The starting design was a nanobody set against a largely helical face of chorismate mutase.

Target sequence: MFVRAVRGATTVENNDALEIIDETRNLLEEMIKKNEIKQDDVASVVFTVTKELNAAFPAVAARQIGWTDVALMCMSEIDVPGSLEKCIRVLIHINTEKKNSEIQNVYLKGAKILRPDLAAES

Starting nanobody: QLQLVESGGGLVQAGGSLRLSCTASGSTFLMGWFRQGPGKEREFVASIFWNVGSTYYVDSVKGRFTISRDNAKNTLYLQMNSLKSEDTAVYYCAAISSPYSDEYDHWGKGTRVTVSS

All structures and binding effects here were computed from models of the complex, not measured. Numbering is sequential along each chain and follows no antibody scheme.

The binder's Phe29, Phe49 and Val52 covered a hydrophobic patch formed by target Leu18, Ile21 and Val60. Target Arg63 formed a salt bridge with binder Glu103 and hydrogen bonds with binder Asp102 and Tyr104, while binder Ser47 hydrogen-bonded to the backbone of target Gln64. Each step modified the incumbent, the best design so far.

## Step 1: I96W

I96W was predicted to diminish binding sharply. Binder Ile96 had rested against target Arg63; with tryptophan, the complex could not be modelled reliably, perhaps because the large ring lacked room.

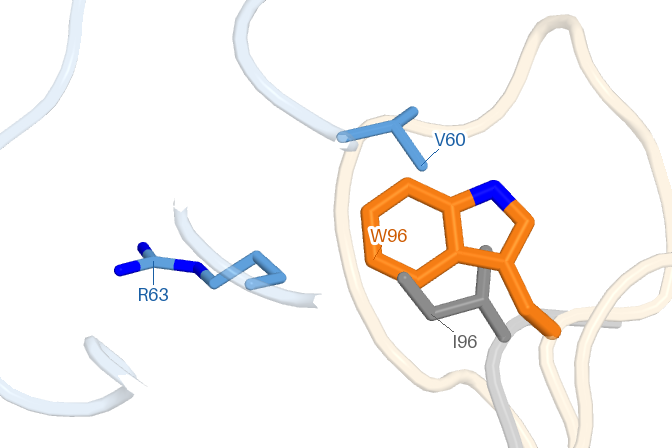
I96W is shown near target Val60 and Arg63, with the old side chain gray, the new one orange and target residues blue. Here and below, any dashes link polar atoms that lie close in one sampled model; a bond that most other predictions lack is treated as absent in the text.

## Step 2: F49K+I96K+E103D

Together, F49K+I96K+E103D were predicted to diminish binding greatly. No dependable placement emerged. Lysines replaced hydrophobic contacts, one beside the positive target Arg63, and aspartate shortened that arginine's salt-bridge partner. Any of these could have been responsible.

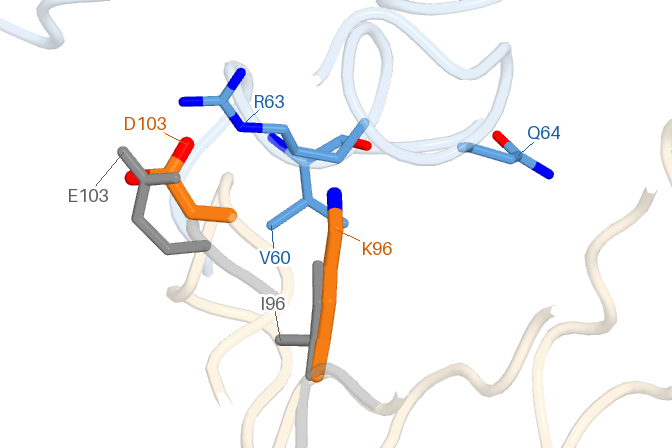
E103D and I96K are overlaid on the earlier pose beside target Val60, Arg63 and Gln64.

## Step 3: P99I

P99I was predicted to boost binding and entered the incumbent. Both proline and isoleucine only grazed target Phe57, and binder Glu41 came near the similarly charged target Asp40, so the contacts did not explain the gain.

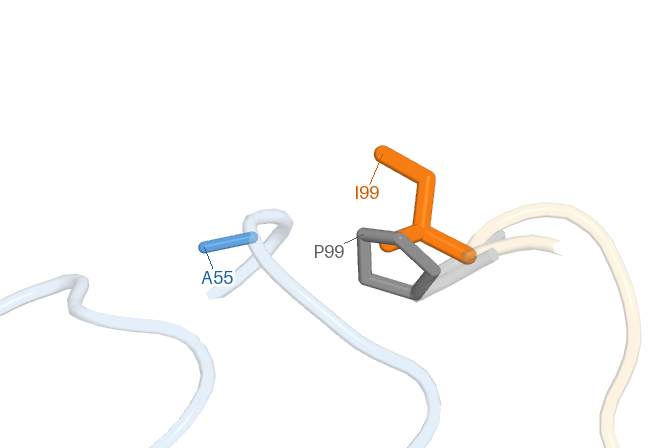
P99I is shown with target Ala55.

## Step 4: F49L

Predicted binding was essentially unchanged by F49L, which was not kept. Phenylalanine had lain against target Leu18, Ile21, Val60 and Gln64, whereas leucine made only glancing contact. The aromatic ring therefore seemed dispensable.

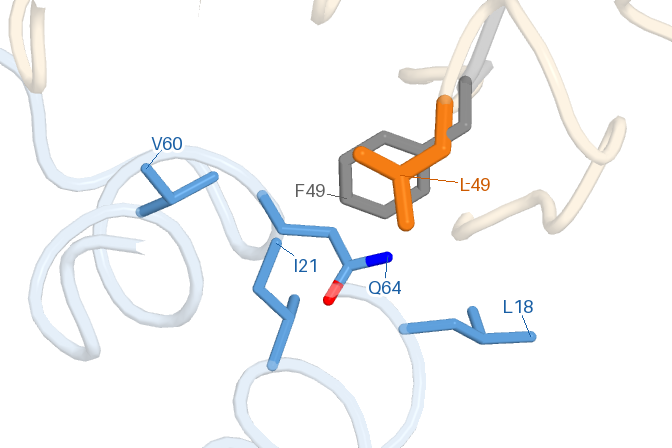
F49L appears among target Leu18, Ile21, Val60 and Gln64.

## Step 5: S47K+F49Y

The pair S47K+F49Y was predicted to diminish binding severely. The nanobody's position became uncertain. Lysine may have been too long for serine's place against the target Gln64 backbone, or tyrosine's hydroxyl may have suited the hydrophobic patch poorly.

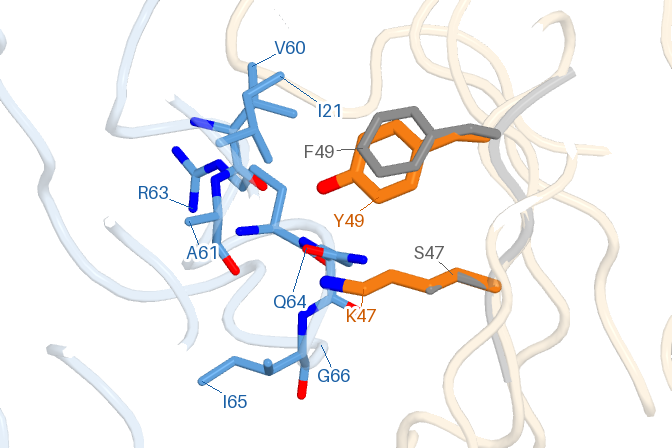
S47K+F49Y is superimposed on the earlier pose near target Ile21, Val60 and Gln64.

## Step 6: F29L+F49L+Y100L

F29L+F49L+Y100L, predicted to boost binding, became the incumbent. Binder Leu29 still met target Ile21 and Val60, binder Leu49 retained target Leu18 and Ile21, and binder Leu100, like the tyrosine, merely brushed target Phe57. Binder Ile96 also reached target Val60. Smaller side chains may have let the surfaces settle together, but no single replacement could be credited.

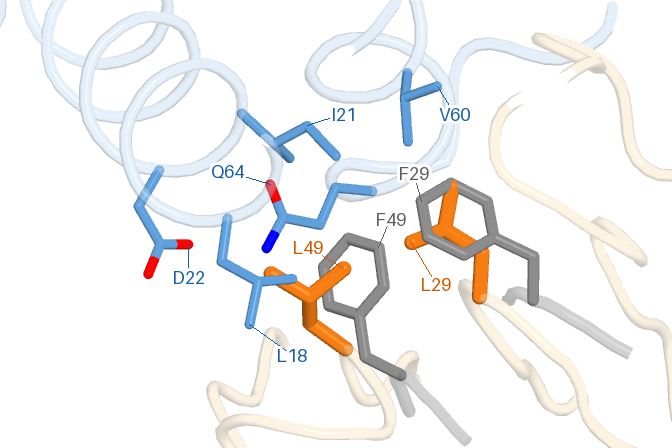
F49L and F29L are drawn with target Leu18, Ile21 and Val60.

## Step 7: L49F+D102P+E103L

L49F+D102P+E103L was predicted to diminish binding markedly. The model gave no trustworthy arrangement. Proline lacks a backbone NH and restricts the loop, while leucine cannot form a salt bridge, so the hold of binder positions 102 and 103 on target Arg63 plausibly suffered.

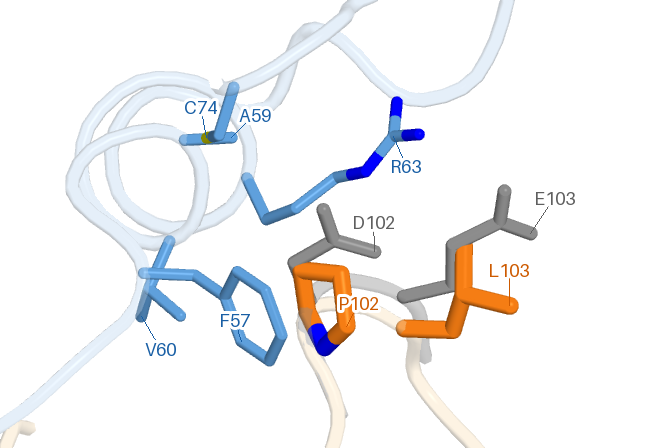
D102P and E103L appear beside target Phe57, Ala59 and Arg63.

## Step 8: S54H+I99M+S101F

Binding was predicted to diminish steeply with S54H+I99M+S101F. Where the serines had hardly engaged, binder His54 hydrogen-bonded to target Asp22 and Gln64, and binder Phe101 leaned on target Val60. Binder position 99 stayed peripheral. However, binder Leu29 lost target Ile21 and Val60, and binder Leu30 lost target Gln64, suggesting that the added contacts displaced more valuable packing.

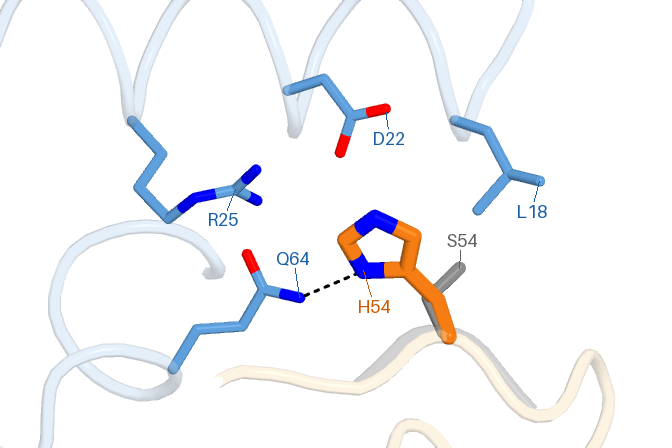
S54H is shown near target Leu18, Asp22 and Gln64, with the old binder overlaid on the new pose.

## Step 9: S54R+L100V+D102Y

S54R+L100V+D102Y left predicted binding about level, and the incumbent stood. Binder Arg54 gained a salt bridge to target Asp22, and binder Tyr102 kept the aspartate's contacts while adding target Val60 and Leu72. Binder position 100 remained marginal. The separation of binder Ile96 from target Val60 may have offset the gains.

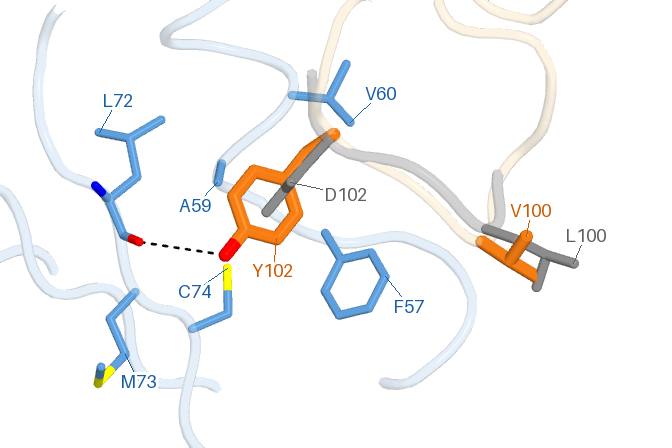
D102Y and L100V are shown with target Phe57, Val60 and Leu72.

## Step 10: S47A+L49R+S54T

The combination S47A+L49R+S54T was predicted to diminish binding heavily. It yielded no reliable complex. Alanine removed the hydroxyl that probably bonded to the target Gln64 backbone, and arginine brought charge to a position facing target Leu18 and Ile21. Either seemed a likelier cause than the conservative threonine.

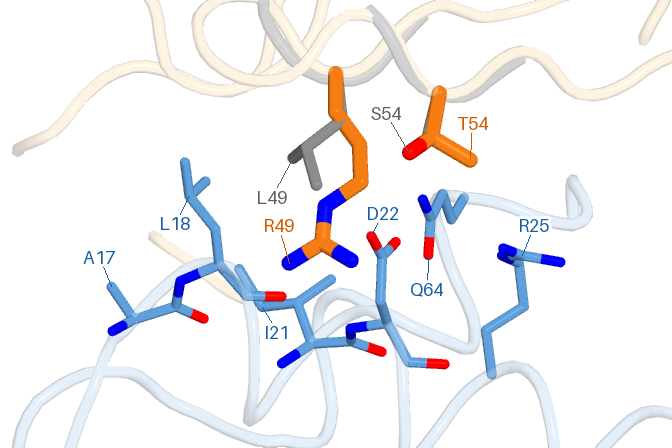
L49R and S54T are placed on the earlier pose near target Leu18, Ile21 and Asp22.

## Step 11: S101L+Y104Q

S101L+Y104Q was predicted to diminish binding substantially. The binding geometry was left unresolved. Binder Ser101 had made little contact, but binder Tyr104 had lain against target Arg63 and Thr68, and flexible glutamine probably could not stand in for its broad ring. Leucine's bulk may also have contributed.

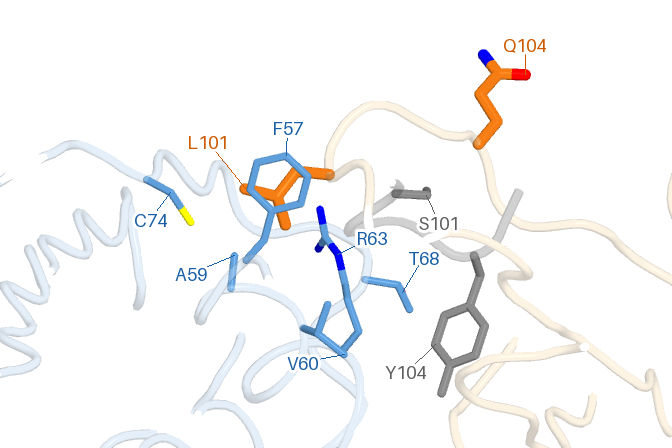
S101L+Y104Q is overlaid on the earlier pose beside target Phe57, Arg63 and Thr68.

## Step 12: L49F+D102P+E103G

With L49F+D102P+E103G, binding was predicted to diminish drastically. As in step 7, no convincing placement was found, and the acid that paired with target Arg63 was gone. Both variants also carried L49F+D102P, so the salt bridge's own worth remained uncertain.

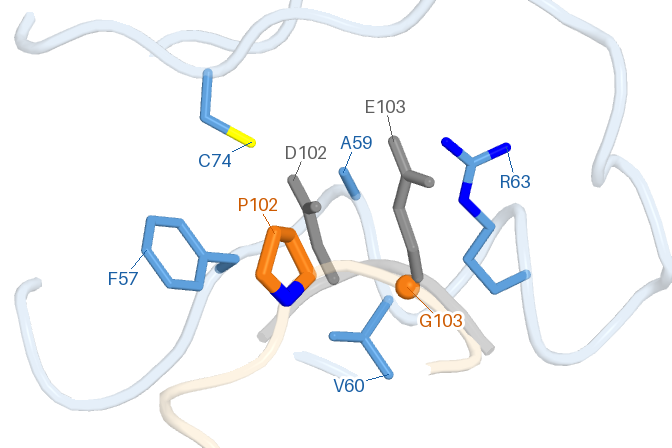
D102P and E103G are drawn near target Phe57, Ala59 and Arg63.

## Step 13: N51E+V52G

N51E+V52G was predicted to boost binding and was carried forward. Packing against target Leu18 passed from binder Val52 to binder Glu51, whose longer side chain offers more nonpolar surface than asparagine. Glycine may have eased the loop's turn, though the replacements were not tested separately.

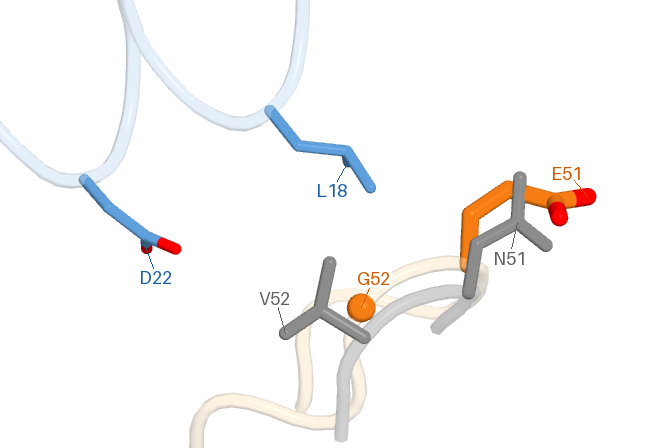
N51E+V52G appears beside target Leu18 and Asp22.

## Step 14: S47Q

On its own, S47Q was predicted to diminish binding strongly. Binder Ser47 had nestled against target Gln64 and bonded to its backbone; glutamine left the docking uncertain. Since glutamine can also form hydrogen bonds, size was the likely problem.

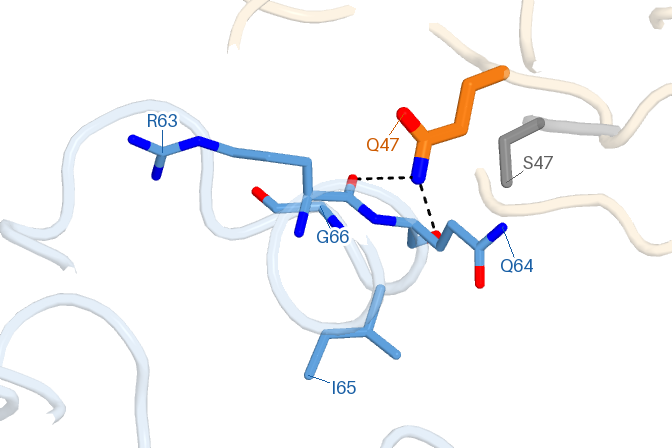
S47Q is shown with target Arg63, Gln64, Ile65 and Gly66.

## Step 15: L49K+E51V

L49K+E51V was predicted to diminish binding considerably. Both positions still touched target Leu18, but binder Lys49 exchanged contact with target Ile21 for a salt bridge to target Asp22. Binder Ser54 lost its hydrogen bond to that aspartate, and binder Leu30 left target Arg63. The new charge pair apparently could not repay these losses.

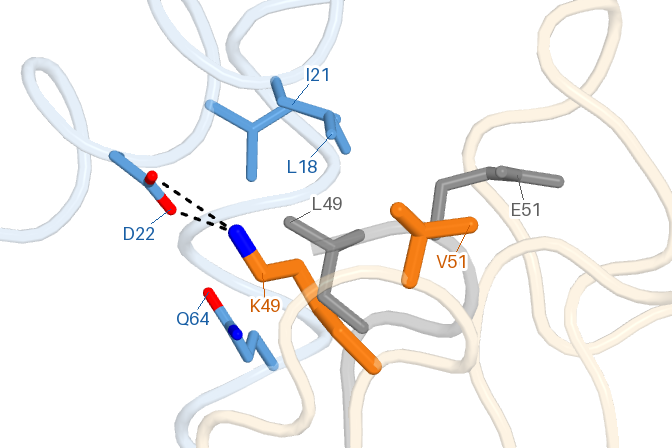
L49K+E51V is drawn among target Leu18, Ile21 and Asp22.

## Step 16: Y56F+Y104G

Binding was predicted to diminish greatly under Y56F+Y104G. Binder Phe56 retained target Glu29 and Ile65 and added Arg25, whereas binder Gly104 lost the tyrosine's hold on target Arg63 and Thr68. The nanobody shifted, shedding other packing, although its Asp105 paired with target Arg63. Read with step 11, this suggested that binder Tyr104 was an anchor.

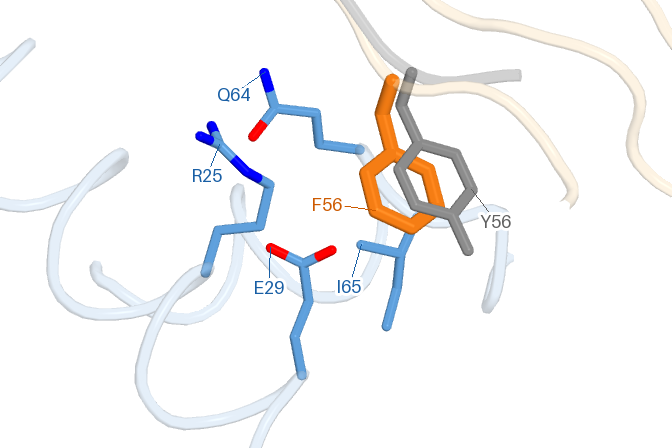
Y56F appears with target Arg25, Glu29 and Ile65.

## Step 17: Y56N+I99R+D102N

Y56N+I99R+D102N made little difference to predicted binding and was not adopted. Binder Asn56 hydrogen-bonded to target Glu29 in place of ring packing, and binder Arg99 kept target Ala17 but lost target Ala56. Binder Asn102 preserved the aspartate's contacts, suggesting, with step 9, that backbone mattered more there than charge.

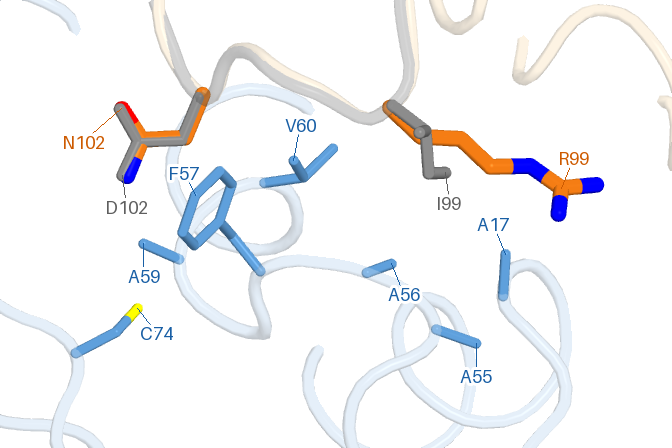
D102N and I99R are shown near target Ala17, Ala56, Phe57 and Ala59.

## What the predictions favored

The best design carried F29L+F49L+N51E+V52G+P99I+Y100L. Its interface was modelled with confidence, and it was predicted to bind far better than the start.

Final sequence: QLQLVESGGGLVQAGGSLRLSCTASGSTLLMGWFRQGPGKEREFVASILWEGGSTYYVDSVKGRFTISRDNAKNTLYLQMNSLKSEDTAVYYCAAISSILSDEYDHWGKGTRVTVSS

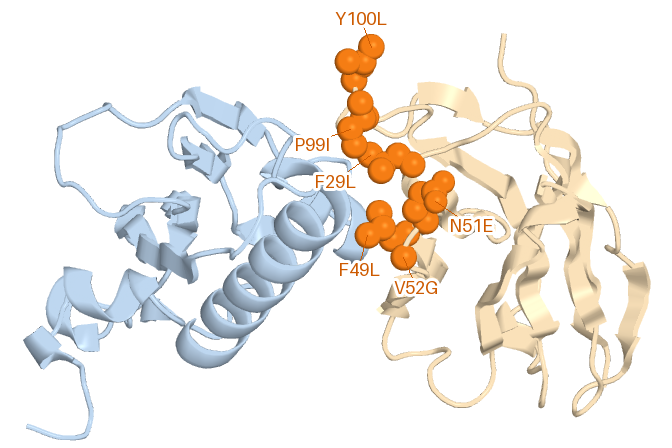
The whole final complex is shown with the target pale blue, the binder pale orange and side chains differing from the start as orange spheres.

The predictions favored a binder that surrounded target Arg63, using aliphatic Leu30 and Ile96, acidic Glu103, aromatic Tyr104 and the backbone at position 102. On the target's Leu18, Ile21 and Val60 patch, they favored hydrophobic side chains at binder positions 29 and 49, where leucine sufficed, with Glu51 alongside. Binder position 47 called for a small hydrogen-bonding residue, serine, against target Gln64.

Binder positions 56, 99 and 100 appeared more tolerant. The choices to avoid were bulk at binder positions 47 and 96 and, judging from combined replacements, positive charge at 49, proline at 102, and loss of Glu103 or Tyr104. Extra polar contacts did not improve predicted binding when established packing was lost along the way.